Biochemist: The target is a bacterial thioredoxin-dependent peroxiredoxin.

Target sequence: MSWLWSDPLPVGTQAPDFSVSDEHGHPARLYNLRGHNVVLIFYPGDNTSVCRAQLCEFRDRWQQAKQRNTLVFGVNPGNAGSHISFREKNNLPFPLLIDAGRAIASSYQCNGLIVKRTVYLIDAKGVIRYAKRGKPSVEEVLAAAR

Starting minibinder: SALYDALLAFARKHGLNPDKFGEFRRLARKVYNKLVREFGGDKEKALETLMRYMEDIKDDIKDWFN

Structure prediction before any mutation:
Amino acid sequence: MSWLWSDPLPVGTQAPDFSVSDEHGHPARLYNLRGHNVVLIFYPGDNTSVCRAQLCEFRDRWQQAKQRNTLVFGVNPGNAGSHISFREKNNLPFPLLIDAGRAIASSYQCNGLIVKRTVYLIDAKGVIRYAKRGKPSVEEVLAAAR
Amino acid sequence: SALYDALLAFARKHGLNPDKFGEFRRLARKVYNKLVREFGGDKEKALETLMRYMEDIKDDIKDWFN
């Protein structure tokens, strides 16, 4: 019951690990990303208007993420072809993780009827420093990057 | 069924793409079945809860199933 309206994982939580592939078959294991800030953008679907707008805002501020040693990943259960199309059509400079079966979404409390739109920032030690439902500004998210 | 009728009414009310109704129905049924278990078999409470939830996130549903 409450899981439908559940909040994101609390700030200060150790981010759950995952090991999946991006749209081009490149592996992504969260534990291997220690030393970098990591932004995870959980979004409901490839190529929908709101999802496109959100990810394009991160694209548009890509240099700010790089300056803060921050990696960015989209997270969605879509297959490789759907992700490739979405990434290419919108010139997204960051990978889209294939969250088949929504395992990552479930562990981050972002699973529902569809994926719950959520942005996390995970610090270089793997601790969640920012978590918000919806479409927060990129500046707000990156302000939590240290 | 009561679930099917409610989902169809929701889809029509919010203009969901008919070609995507099958996927929408499949996903909604998974949530419904979990709610039925959480409510100890109370199908009416599960359906009411599902419909309230879908209304709360209707803009994302419309964006995805359009």

Structural biologist: Every structure and binding outcome here comes from computation, not measurement.

Biochemist: What does Leu27Gln do in the binder's second helix?

Structural biologist: Leu27 rests against target Leu113. The design is predicted to bind better and becomes the baseline. Gln27 keeps that contact, reaches target Arg102 and hydrogen-bonds to the backbone of target Gly112. Its amide probably suits the polar edge of this loop.

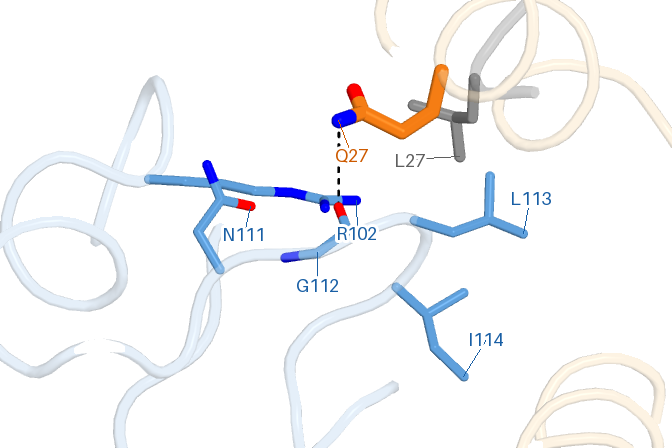
Leu27Gln near target Arg102, Gly112 and Leu113, with the old side chain gray, the new one orange and target residues blue. The close-ups each come from a single predicted structure, whose polar contacts are dashed; the discussion ignores those that don't recur across predictions.

Biochemist: And Arg52Phe+Asp63Tyr, in the third helix?

Structural biologist: Arg52 lies against target Trp5; Asp63 hydrogen-bonds to the target's Thr48–Val50 stretch and forms a salt bridge with its Arg117. Predicted binding is greatly reduced. Phe52 still meets Trp5, but Tyr63 retains only Val50. Losing the carboxylate's bonds is a plausible cause, though the mutations aren't separated.

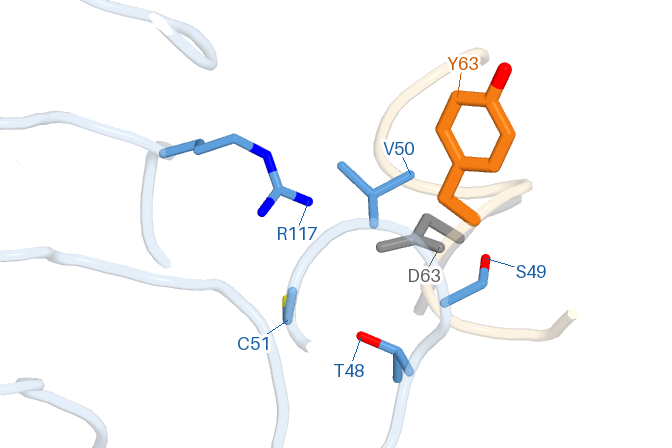
Asp63Tyr near target Thr48, Ser49, Val50 and Arg117.

Biochemist: What about Gln27Leu+Trp64Phe?

Structural biologist: This gives up the glutamine and changes third-helix Trp64, which touches target Pro44 and Ile114. The design ranks better and becomes the baseline. Leu27 contacts only Leu113, while Phe64 keeps both partners and adds target Gly45. Since Trp64Phe is now the only difference from the start, the smaller ring appears to fit this nonpolar patch better.

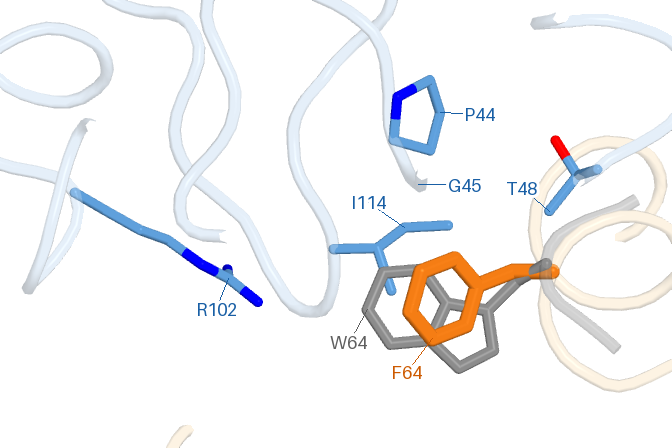
Trp64Phe near target Pro44, Gly45 and Ile114.

Biochemist: How does Leu27Ala+Ile61Val fare?

Structural biologist: Leu27 contacts target Leu113, and third-helix Ile61 grazes target Ile114. It is predicted to bind worse. Both contacts persist, but binder Asp63 loses its salt bridge. Trimming both side chains may loosen the packing.

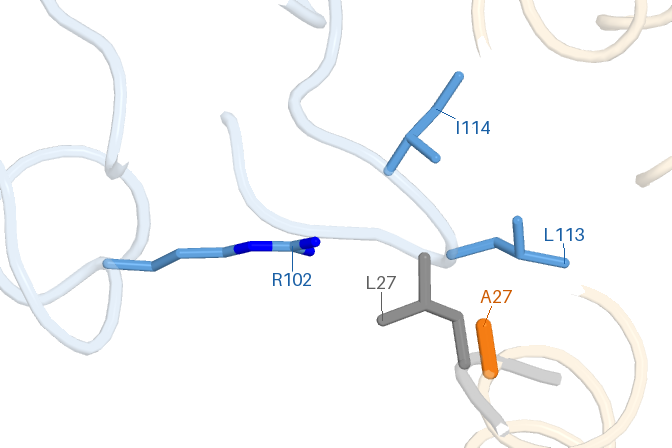
Leu27Ala near target Leu113 and Ile114.

Biochemist: What happens with Arg52Asn?

Structural biologist: Arg52 leans on target Trp5. Predicted binding is essentially unchanged. Asn52 only skims the ring, and binder Asp63 loses its salt bridge, so neither interaction seems essential alone.

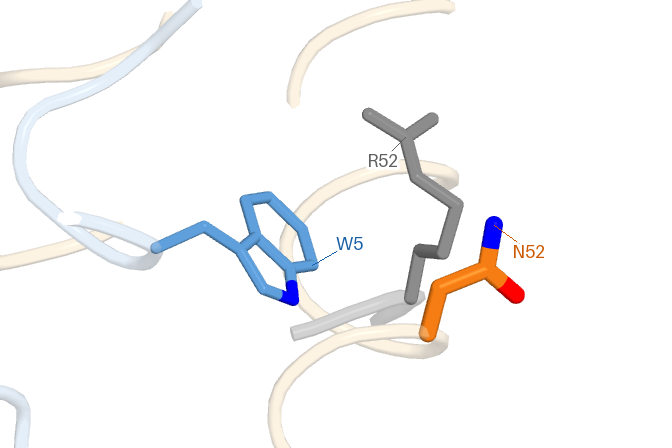
Arg52Asn beside target Trp5.

Biochemist: And Arg37Lys?

Structural biologist: Arg37, in the second helix, has no lasting target contact. The design ranks about the same. Lys37 has none either, and preserves the charge.

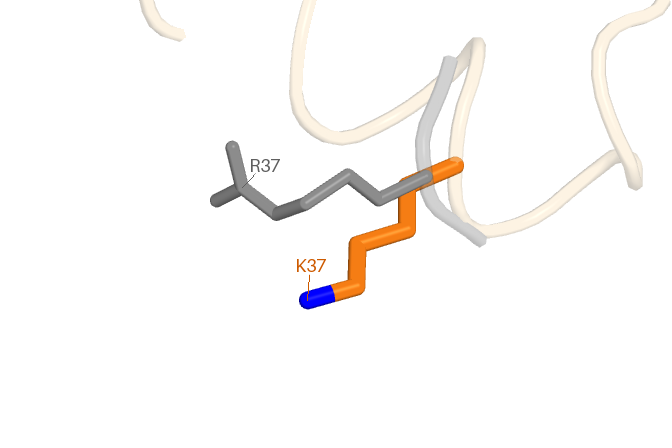
Arg37Lys, with no target residue close enough to draw.

Biochemist: What about Lys34Met, a turn earlier?

Structural biologist: Lys34 lies along target Trp3. Predicted binding stays about level. Met34 does the same, suggesting that the contact needs no charge.

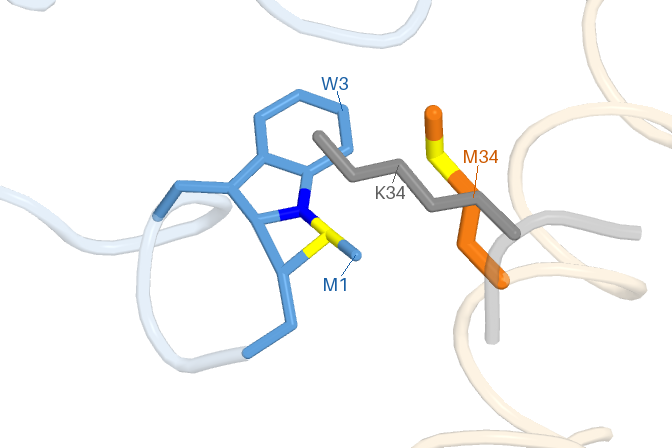
Lys34Met near target Met1 and Trp3.

Biochemist: And Lys34Arg?

Structural biologist: Starting again from lysine against target Trp3, this is predicted to bind about equally well. Arg34 keeps the contact, and binder Phe39 meets target Met1. Various long side chains seem able to cover the tryptophan.

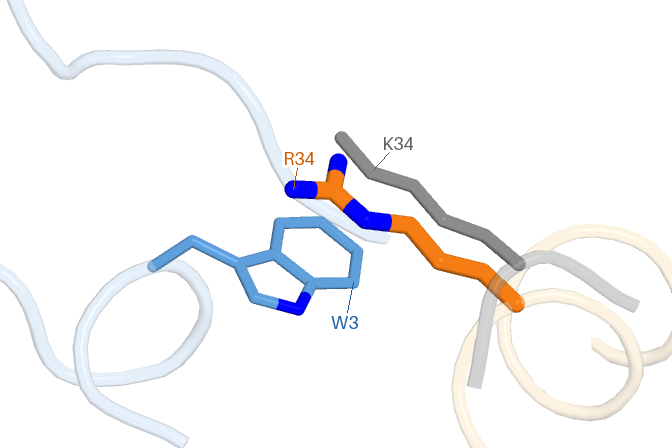
Lys34Arg beside target Trp3.

Biochemist: What does Asp56Lys+Asp63Glu do?

Structural biologist: Third-helix Asp56 hydrogen-bonds to target Trp5, while Asp63 bonds to target Thr48, Ser49 and Arg117. The design ranks worse. Lys56 touches Trp5 without bonding. Glu63 bonds to Ser49 and the nearby backbone but loses the Thr48 bond and the salt bridge. The charge reversal or the longer acid could be responsible.

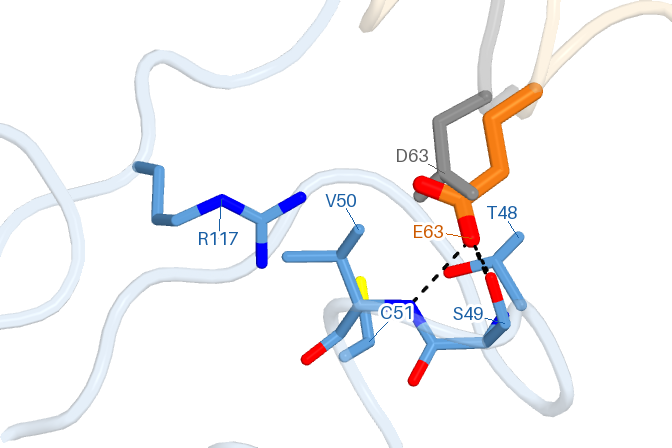
Asp63Glu near target Thr48, Ser49, Val50 and Arg117.

Biochemist: How about Val31His+Arg52Met?

Structural biologist: Second-helix Val31 nestles against target Leu4 and Leu113, and Arg52 against target Trp5. Predicted binding falls sharply. Met52 keeps Trp5, but His31 trades Leu4 for target Trp3, and binder Phe65 leaves target Leu113 and Ile114. Since position 52 tolerates asparagine, I suspect the bulky, polar histidine among leucines, though it isn't isolated.

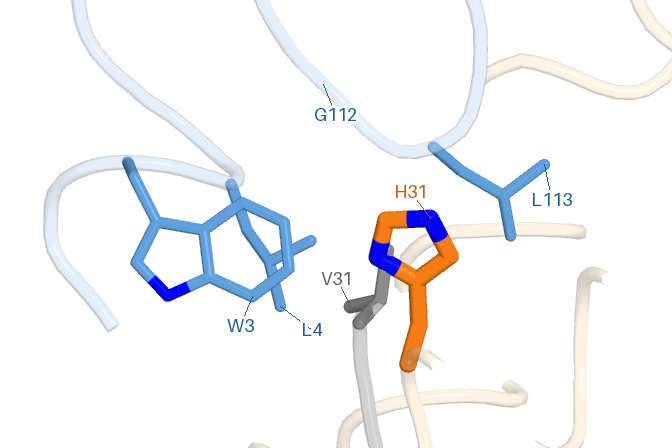
Val31His near target Trp3, Leu4 and Leu113.

Biochemist: And Phe24Asn+Asp56Glu?

Structural biologist: Second-helix Phe24 has no steady target contact in the baseline; Asp56 bonds to target Trp5. The design is predicted to bind much worse. Glu56 keeps the bond and Asn24 brushes target Leu113, while binder Phe65 loses Leu113 and binder Asp63 its salt bridge. Phe24 might support the binder's own fold, but the contacts don't settle the cause.

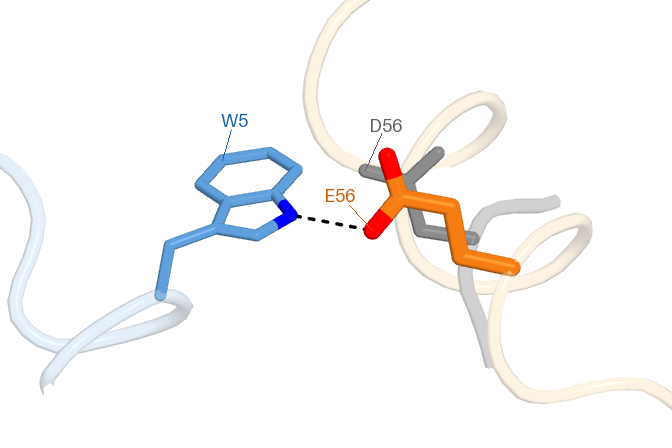
Asp56Glu beside target Trp5.

Biochemist: What comes of Glu38Asn+Phe65Leu?

Structural biologist: Glu38, in the second helix, hydrogen-bonds to target Trp3; Phe65, ending the third, covers target Leu113 and Ile114. Predicted binding hardly changes. Asn38 only grazes target Met1 and Trp3, and Leu65 makes no lasting contact. Binder Phe24 now meets Leu113 and Ile114, perhaps compensating.

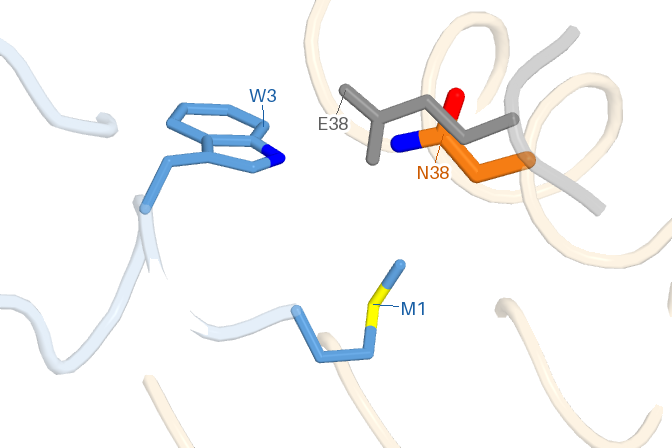
Glu38Asn near target Met1 and Trp3.

Biochemist: What about Ala28Leu?

Structural biologist: Ala28, in the second helix, just reaches target Leu113. This ranks far worse. Leu28 presses on Leu113, but binder Val31 loses target Leu4, binder Phe65 loses Leu113, and binder Tyr53 loses its hydrogen bond to Leu113's backbone. The added bulk probably displaces these neighbors.

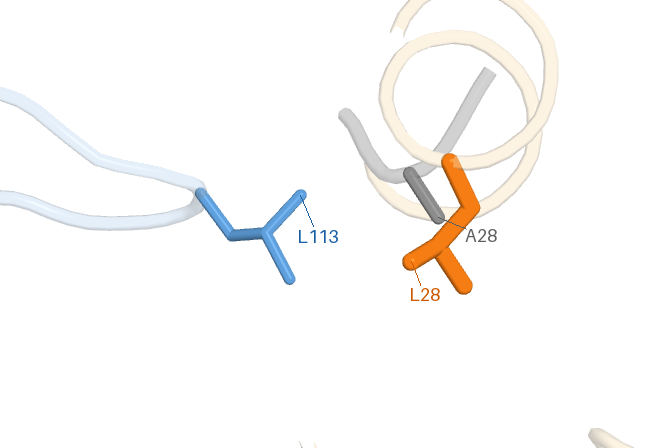
Ala28Leu beside target Leu113.

Biochemist: And Leu27Val?

Structural biologist: Leu27 sits against target Leu113. Predicted binding is greatly reduced. Val27 still touches it, but binder Val31 loses target Leu4 and binder Phe65 loses Leu113. Valine is shorter than leucine or glutamine and branches next to the backbone, which may suit both the helix and the packing poorly.

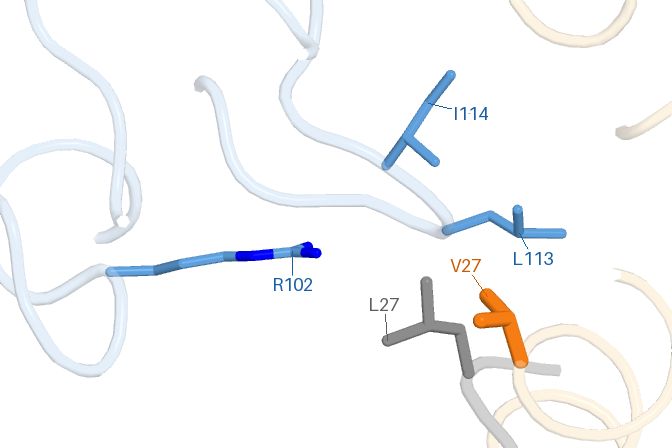
Leu27Val near target Arg102, Leu113 and Ile114.

Biochemist: What does Ile57Gln do?

Structural biologist: Third-helix Ile57 has no consistent target contact. Predicted binding is improved, making this the baseline. Gln57 lightly touches target Lys116, binder Tyr53 gains contact with that lysine, and binder Asp60 settles against target Pro44 and Arg117. Hydrogen bonds from binder Asp56 to target Trp5 and from binder Asp63 to the side chain of target Ser49 disappear. A polar side chain may suit this charged edge and let its neighbors sit closer.

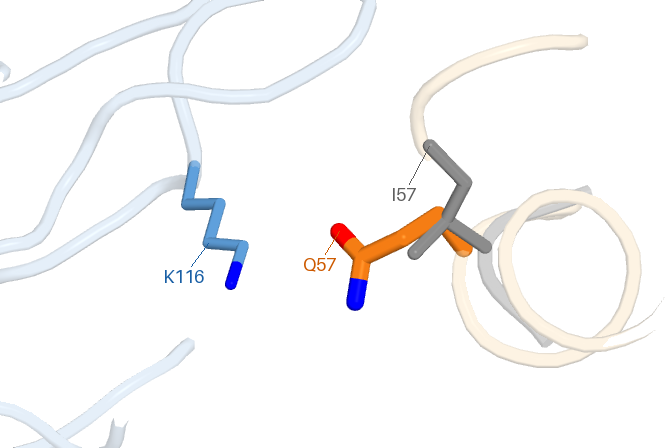
Ile57Gln beside target Lys116.

Biochemist: How does Leu27Ser+Ile61Lys compare?

Structural biologist: Leu27 touches target Leu113, and Ile61 skims target Ile114. It is predicted to bind far worse. Both new residues contact Leu113, while binder Tyr53 loses target Lys116. A small polar residue and a charged one probably make poor partners for leucine, though their effects can't be separated.

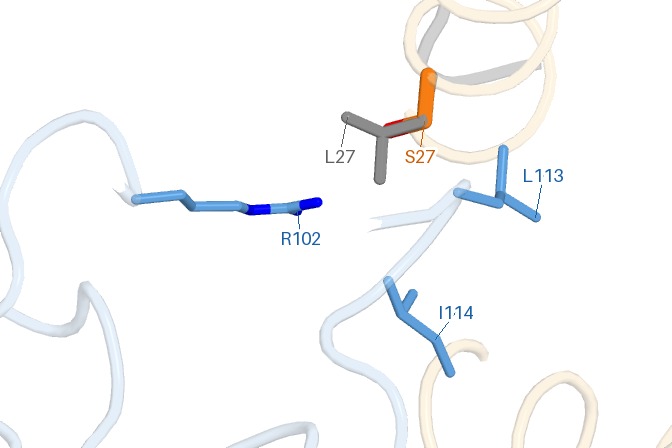
Leu27Ser near target Arg102, Leu113 and Ile114.

Biochemist: And Val31Met+Asp60Ala?

Structural biologist: Val31 contacts target Trp3, Leu4 and Leu113; third-helix Asp60 touches target Pro44 and forms a salt bridge with target Arg117. The design ranks much worse. Met31 adds target Gly112, but Ala60 merely grazes target Ile114, and binder Asp63 loses bonds to target Thr48 and Ser49. Crowding at 31, the missing charge at 60, or both could explain it.

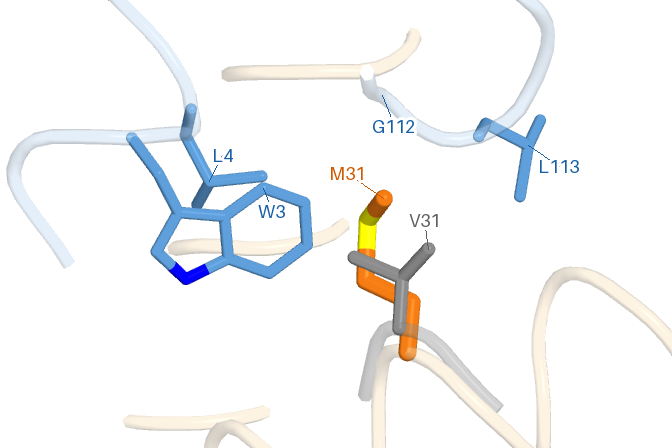
Val31Met near target Trp3, Leu4, Gly112 and Leu113.

Biochemist: What about Ala28Val+Val31Leu?

Structural biologist: Ala28 brushes target Leu113, which Val31 contacts along with target Trp3 and Leu4. Predicted binding is reduced. Leu31 keeps those partners and Val28 meets Leu113 more fully, but binder Met54 and Phe65 lose it, and Phe65 also leaves target Ile114. Together the larger residues probably overfill the space.

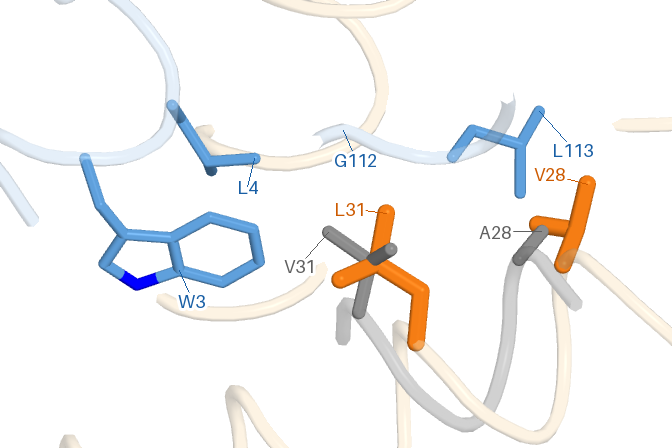
Ala28Val+Val31Leu near target Trp3, Leu4 and Leu113.

Biochemist: And Ala28Pro?

Structural biologist: Here too the alanine only skims target Leu113. The design is predicted to bind much worse. Pro28 lies against Leu113, while binder Phe65 loses both it and target Ile114. Proline probably distorts the helix and, like the other replacements here, takes up more room.

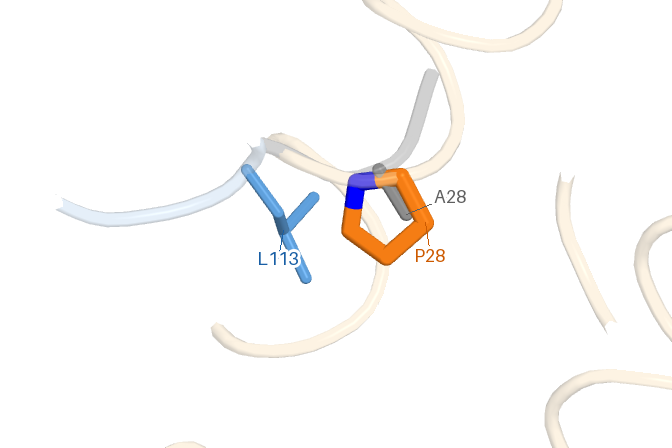
Ala28Pro beside target Leu113.

Biochemist: Which design is best overall?

Structural biologist: The one carrying Ile57Gln+Trp64Phe. It is predicted to bind far better than the start, with a confidently modelled interface.

Final sequence: SALYDALLAFARKHGLNPDKFGEFRRLARKVYNKLVREFGGDKEKALETLMRYMEDQKDDIKDFFN

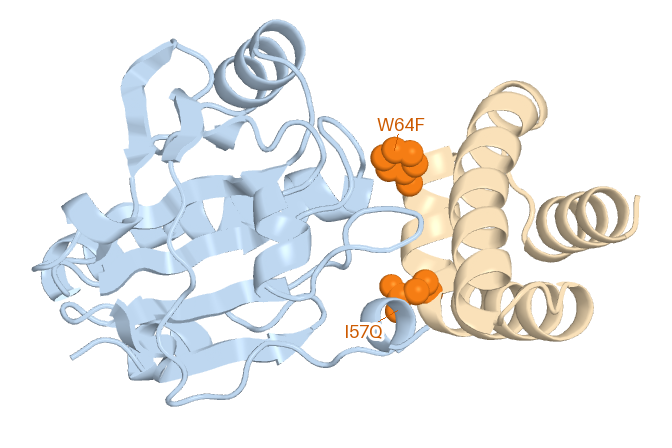
The final complex, with the target pale blue, the binder pale orange and the side chains at mutated positions 57 and 64 as orange spheres.

Biochemist: So what does this target want from a binder?

Structural biologist: The predictions favor close nonpolar packing around target Leu113 and Leu4, supplied by binder Leu27, Val31, Leu35, Tyr53 and Met54. Position 27 does well with the length of leucine or glutamine, and position 28 with alanine. At 64, phenylalanine is favored over tryptophan against target Pro44, Gly45 and Ile114.

On the polar side, they favor glutamine at 57, near target Lys116. The best design also keeps Asp60 and Asp63 facing target Arg117, with Asp63 bonding to the target's Thr48–Val50 stretch, although these aspartates are only changed in paired mutations. Binder positions 34, 37 and 52 tolerate some variation, as do 38 and 65 when changed together.

The predictions argue against valine at 27 and leucine or proline at 28. Less certainly, because the evidence comes from pairs, they disfavor very small residues at 27, larger ones at 31, and replacing Phe24 or Ile61 with polar residues.